Mutating a nanobody against a putative transcriptional regulator

The target was a putative transcriptional regulator with C-terminal CBS domains, from Alphaproteobacteria.

Target sequence: MDMRKLVGRNARKIREKAGLTQEQLAEISGFSQQYISGLEKGRRNPTIVTLYELASALRVNHVELVRPDEQD

Starting nanobody, numbered sequentially along the chain: EVQLVESGGGLVQPGGSLTLSCAASGFIFSENNMAWYRQAPGKKRELVAGIYLGGLIKYADSVKGRFTISRDNAKNSVYLQMNSLRAEDTAVYYCAAIVLIDEETGTLDIYWGQGTLVTVSS

In silico complex, binder last:
Amino acid sequence: MDMRKLVGRNARKIREKAGLTQEQLAEISGFSQQYISGLEKGRRNPTIVTLYELASALRVNHVELVRPDEQD
Amino acid sequence: EVQLVESGGGLVQPGGSLTLSCAASGFIFSENNMAWYRQAPGKKRELVAGIYLGGLIKYADSVKGRFTISRDNAKNSVYLQMNSLRAEDTAVYYCAAIVLIDEETGTLDIYWGQGTLVTVSS
């Protein structure tokens, strides 16, 4: 299990369900669009605090960003 | 209908203070994230401070220690206390609500006020 790719898939799924573009998520979270894009591609290793902030902006529990998905 | 009405802007000298207020209606205020943004001429709108459900407060680095966001759920209002103001803080300040519009999908929408001008000048 690659935790960075898992977080990336979860973040993308949650953002898309919320109806947000990456730019809109960047605007509401305060992170850059480049950071959001890299995170969703599994190219970032976010801190626990970063996950909490991102989840708060998306109005989900931060556990959802690390929840194992069924694609594996 | 979501409405956000900002007030409290004005002209202030460097080092001065202002309090911005935003009165909200048309959604369940206590269950949604609130934020202040600002836009200086020729620049993109930027997050100044967010107050998120669960108690998380986030500030832009440029305002940390000088600005304080707060909310009063009984009055459906969010505030921005601005201290030690600088010329670089000159901008139109916008109240924003990030509102959950579909609980099953988690769909969010962003609503903006009309803005209140803050000018910091000698």
């Amino acid at each position: 299990m690659d935790m960075r790719k898992l977080v990336g898939r979860n973040a993308r799924k949650i953002r898309e369900k919320a109806g947000l573009t990456q730019e809109q998520l960047a605007e509401i979270s305060g992170f850059s669009q480049q950071y959001i894009s890299g995170l969703e591609k599994g190219r970032r290793n976010p801190t626990i605090v970063t996950l909490y902030e991102l989840a708060s902006a998306l109005r989900v529990n931060h556990v959802e960003l690390v929840r194992p998905d069924e694609q594996d | 209908e979501v409405q956000l009405v900002e007030s409290g802007g004005g002209l202030v000298q460097p080092g001065g203070s202002l309090t911005l207020s935003c009165a909200a209606s048309g959604f369940i205020f206590s269950e949604n994230n609130m934020a202040w943004y600002r836009q200086a001429p020729g620049k993109k709108r930027e997050l100044v401070a967010g107050i998120y459900l669960g108690g998380l407060i986030k500030y832009a680095d440029s305002v940390k220690g000088r600005f304080t966001i707060s909310r009063d759920n009984a009055k459906n209002s969010v505030y921005l206390q601005m201290n030690s103001l600088r010329a670089e803080d000159t901008a139109v300040y916008y109240c924003a609500a990030i509102v959950l519009i579909d609980e099953e999908t988690g769909t969010l929408d962003i609503y903006w006020g009309q803005g209140t001008l803050v000018t910091v000048s000698s």

All structures and changes in binding described here were predicted rather than measured.

The first step, L108->R in the nanobody's CDR3, was predicted to be strongly affinity-reducing. Leucine had rested against target A18, L58 and R59, with a backbone hydrogen bond to A18. The mutant could not be placed reliably, perhaps because it brought a positive charge to a largely nonpolar patch beside target R59.

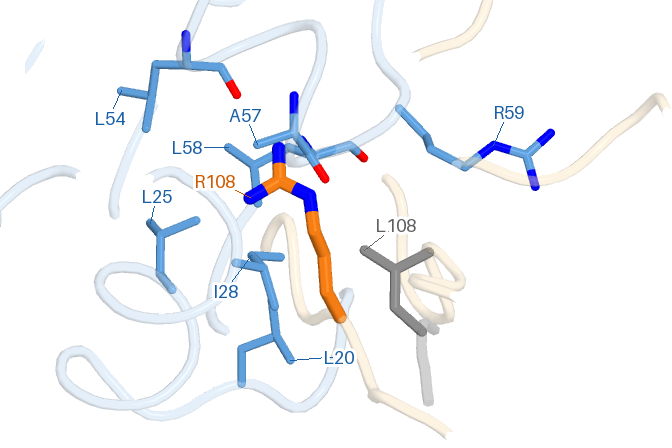
L108->R overlaid on the parent pose, with the old side chain gray, the new one orange, and target residues including L20, L58 and R59 blue. The close-ups each come from a single predicted structure, whose polar contacts are dashed; the text follows the consensus of the predictions, so the two can differ.

The predicted outcome of G106->Y, also in CDR3, was a loss of binding. Glycine had only grazed target K17 and A18, and tyrosine left the binding mode uncertain. The loop may have needed glycine's flexibility or small size.

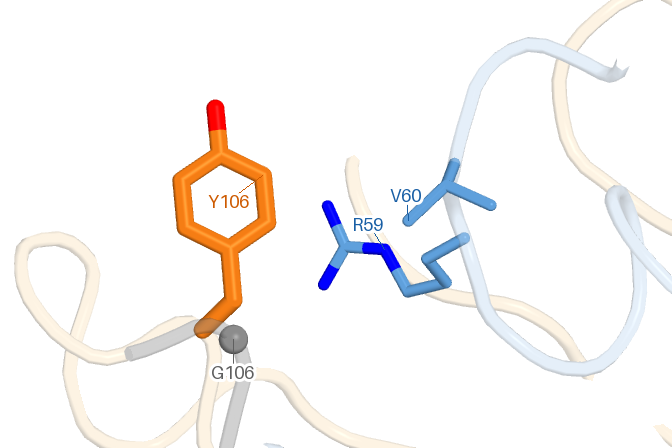
G106->Y with target R59 and V60.

Scoring L100->I in CDR3 suggested much poorer predicted binding. Leucine had leaned against target R59, whereas isoleucine yielded no dependable complex. The two are equal in size, so branching closer to the backbone may have spoiled the fit.

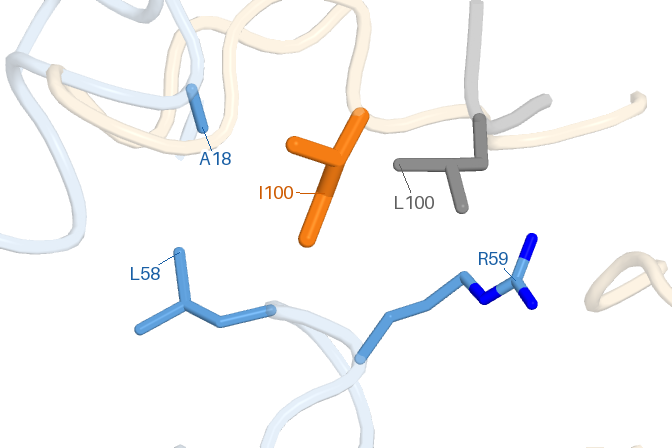
L100->I overlaid on the parent pose, with target A18, L58 and R59.

K58->W in CDR2 was modelled as sharply affinity-reducing. Lysine had lain against target E53, formed a salt bridge with it and hydrogen-bonded to the backbone of target S29. With tryptophan no convincing pose emerged, plausibly because a bulky neutral ring could not replace the charged tip.

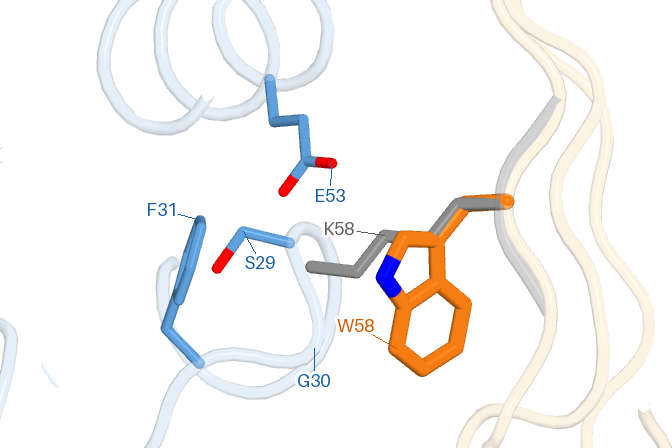
K58->W overlaid on the parent pose, with target S29, G30, F31 and E53.

The computed outcome of K58->L was a large loss of binding, again without a trustworthy pose. Leucine is smaller than tryptophan but offers no polar partner for target E53 or S29, so bulk alone seemed an unlikely explanation.

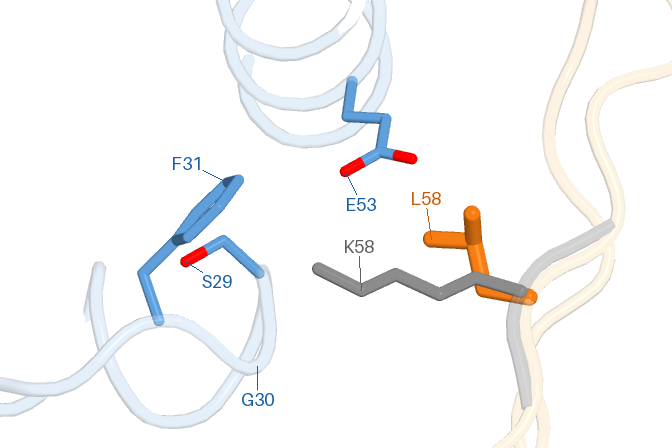
K58->L overlaid on the parent pose, with target S29, G30, F31 and E53.

Scoring L53->V in CDR2 suggested much better predicted binding. Leucine had scarcely reached target R59, while valine settled against it. The shorter, branched side chain may have fitted more neatly beside the arginine. This variant became the parent sequence.

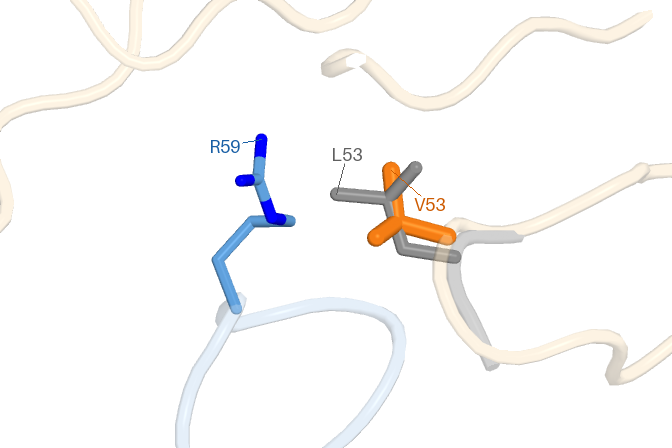
L53->V with target R59.

The next step, L56->N in CDR2, was predicted to be strongly affinity-reducing. Leucine had contacted target Y52 and E53. Asparagine kept the former and traded the latter for packing and a hydrogen bond with target S56. Binder K58 gained contact with target S29 and G30, but binder Y52 and K58 lost their hydrogen bonds to the target backbone. These losses apparently outweighed the gains.

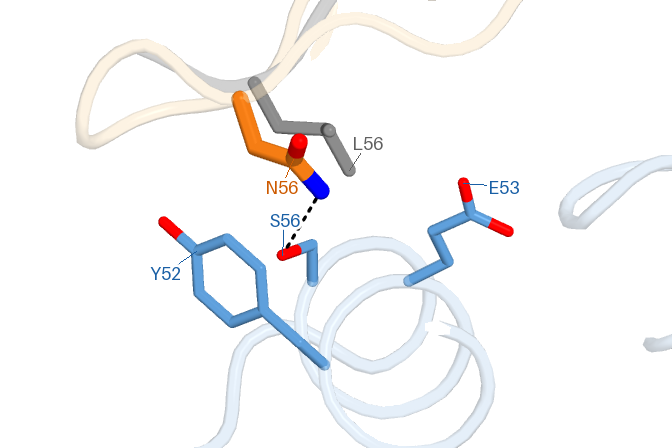
L56->N with target Y52, E53 and S56.

The modelled outcome of G54->S in CDR2 was a large loss of binding. Glycine had lightly brushed target Y52, and the serine variant had no reliable placement. So faint a contact did not explain the loss.

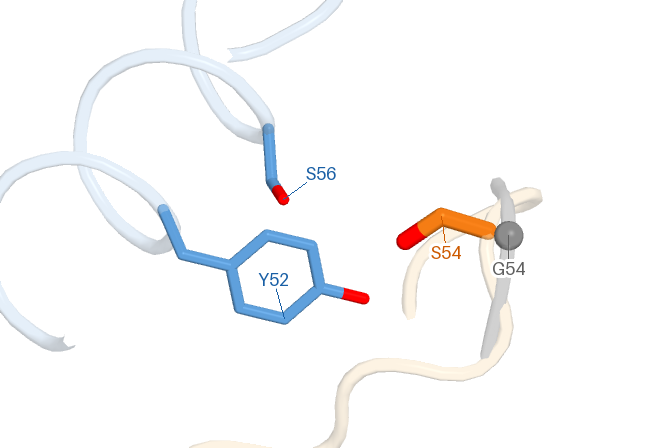
G54->S overlaid on the parent pose, with target Y52 and S56.

Scoring Y52->F in the binder's CDR2 suggested essentially unchanged predicted binding. Removing the hydroxyl cost a hydrogen bond to the backbone of target I28, but the ring stayed against target S56 and also met A57, possibly compensating. The parent sequence kept tyrosine.

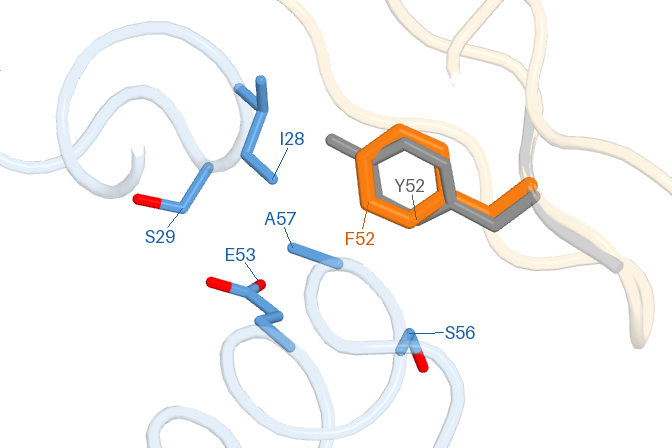
Binder Y52->F with target residues including I28, S56 and A57.

K58->N was computed to be severely affinity-reducing, leaving no credible pose. Asparagine can form hydrogen bonds, but it is short and neutral. Together with tryptophan and leucine, it implied that lysine's reach and charge both mattered beside target S29 and E53.

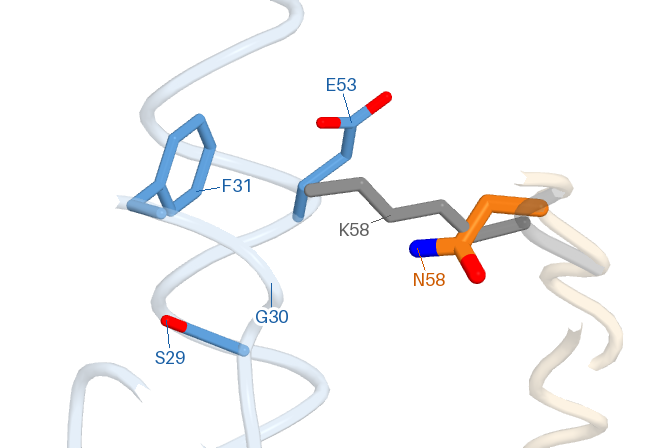
K58->N overlaid on the parent pose, with target S29, G30, F31 and E53.

The predicted outcome of D109->R in CDR3 was a gain in binding. Neither residue touched the target consistently, so the contacts offered no explanation, although reversing the charge might have altered the loop's shape or electrostatics. The mutation joined V53 in the parent sequence.

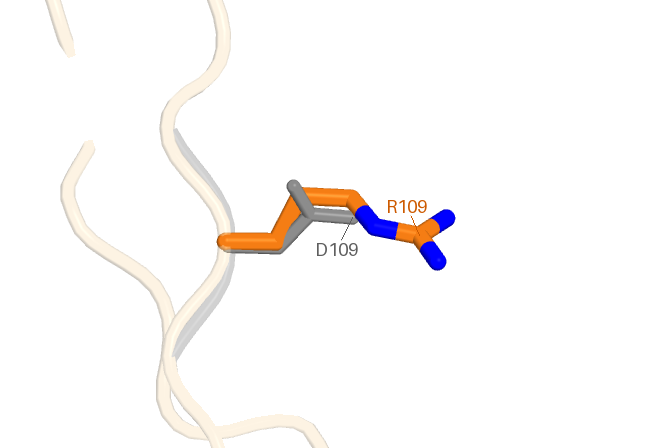
D109->R, with no target residue close enough to draw.

Scoring G54->S on this new parent sequence suggested better predicted binding. Where glycine had only skimmed target Y52, serine nestled against target Y52 and S56 and hydrogen-bonded to both, while its backbone also bonded to that tyrosine. Binder L56 gained contact with target S56 too. A small hydroxyl side chain seemed well suited to these two hydroxyl-bearing partners, and it was carried forward. Only D109->R separated this step from the earlier attempt, though the contacts did not reveal why the result reversed.

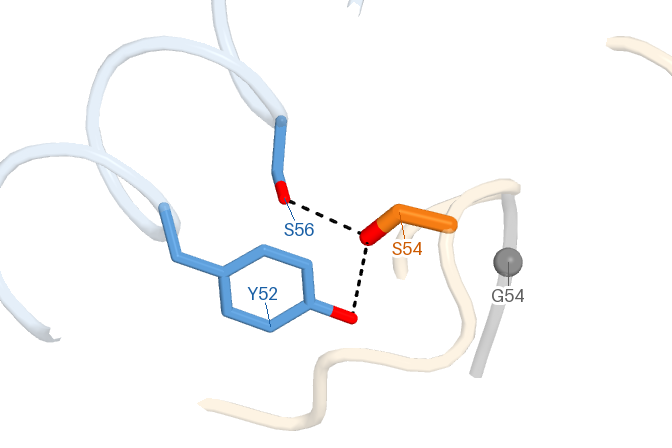
G54->S with target Y52 and S56.

Binder Y52->H was predicted to be affinity-reducing. Histidine still lay against target S56 and A57, but hydrogen-bonded to S56 instead of the I28 backbone. Binder V53 regained packing with target R59, which had lapsed in the parent sequence, while binder S54 lost its packing with target Y52. Since phenylalanine had been tolerated, the smaller, more polar ring was a likelier cause than the missing backbone bond.

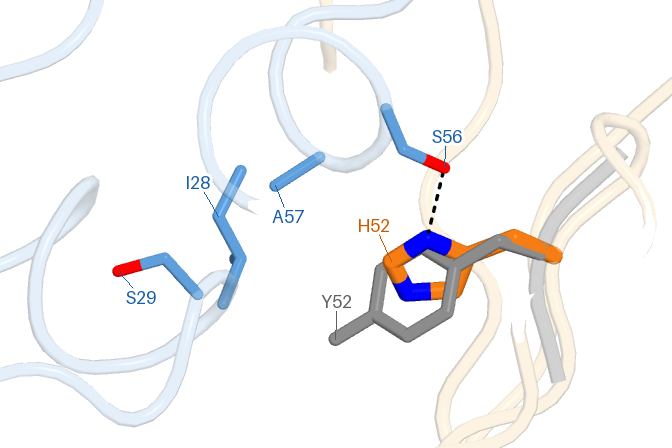
Binder Y52->H with target I28, S29, S56 and A57.

The computed outcome of L108->F was a large loss of binding. Phenylalanine retained leucine's contacts with target L58 and R59 but lost those with A18 and L20, including the backbone hydrogen bond to A18. Binder L100 also came away from target R59. The rigid ring may have displaced the loop despite being hydrophobic.

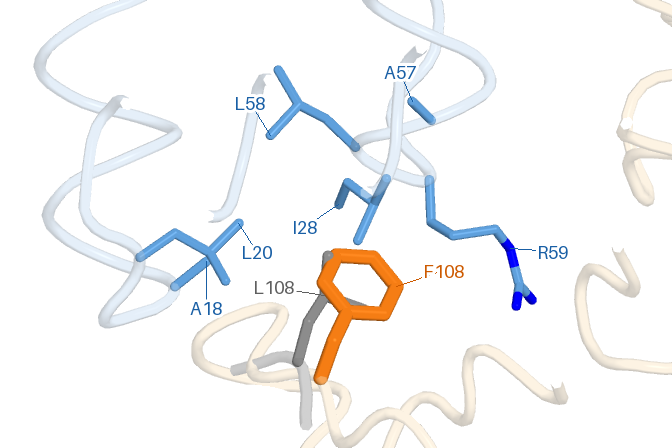
L108->F with target residues including A18, L20, L58 and R59.

Scoring L108->H suggested much poorer predicted binding. Histidine likewise kept target L58 and R59 while losing A18 and L20. New hydrogen bonds linked it to the backbone of target A57, and the backbones of binder E104 and T105 to target K17 and A18, respectively. Binder V53 also met target R59. These additions apparently could not replace leucine's fit.

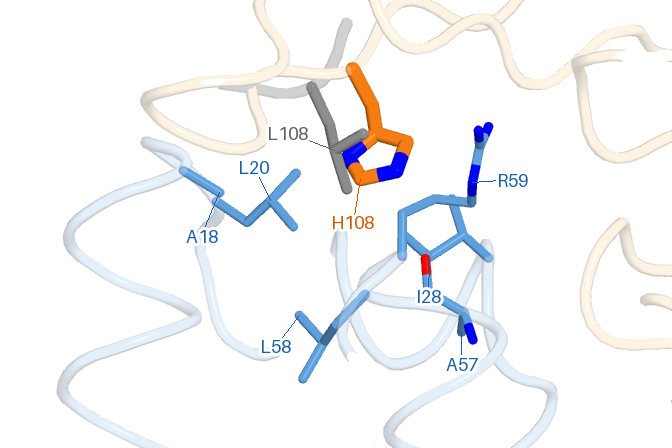
L108->H with target residues including A18, L20, A57 and R59.

Binder Y52->F, repeated on the current parent sequence, was modelled as roughly affinity-neutral. Both rings rested against target S56 and A57, and only the hydrogen bond to the backbone of target I28 disappeared, suggesting that the ring mattered more than its hydroxyl. Tyrosine was retained.

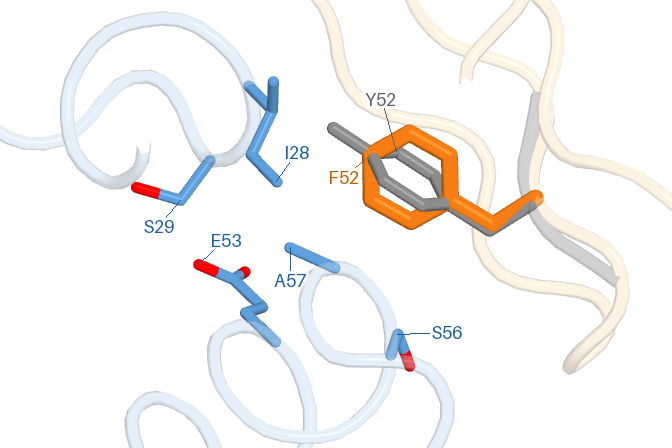
Binder Y52->F with target residues including I28, S56 and A57.

The best design combined L53->V, D109->R and G54->S. It had a confidently modelled interface and was predicted to bind far better than the starting nanobody.

Final sequence: EVQLVESGGGLVQPGGSLTLSCAASGFIFSENNMAWYRQAPGKKRELVAGIYVSGLIKYADSVKGRFTISRDNAKNSVYLQMNSLRAEDTAVYYCAAIVLIDEETGTLRIYWGQGTLVTVSS

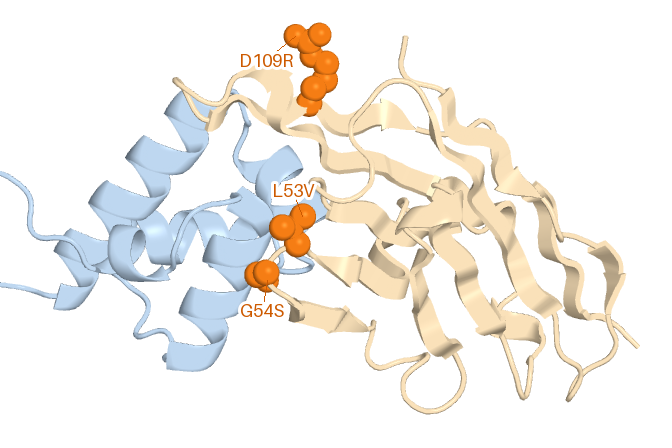
The final complex, with the target pale blue, the binder pale orange and the mutated side chains as orange spheres.

Overall, the predictions favored a long, positive lysine at binder position 58, facing target E53 and S29, and an aliphatic leucine at 108, against target A18, L20, L58 and R59. Leucine was also preferred at binder positions 56 and 100, and either tyrosine or phenylalanine at 52. They favored compact valine at 53, arginine at 109 for unclear reasons and, with that arginine present, serine at 54 to pair with target Y52 and S56. The CDR1 hydrogen bonds to target S56 and R59 and the framework contacts with target E27 persisted but went untested.

The predictions argued against neutral replacements for binder K58, aromatic or positive residues at 108, isoleucine at 100, a bulky ring at 106, and the more polar asparagine at 56 or histidine at 52, even where these offered a new hydrogen bond.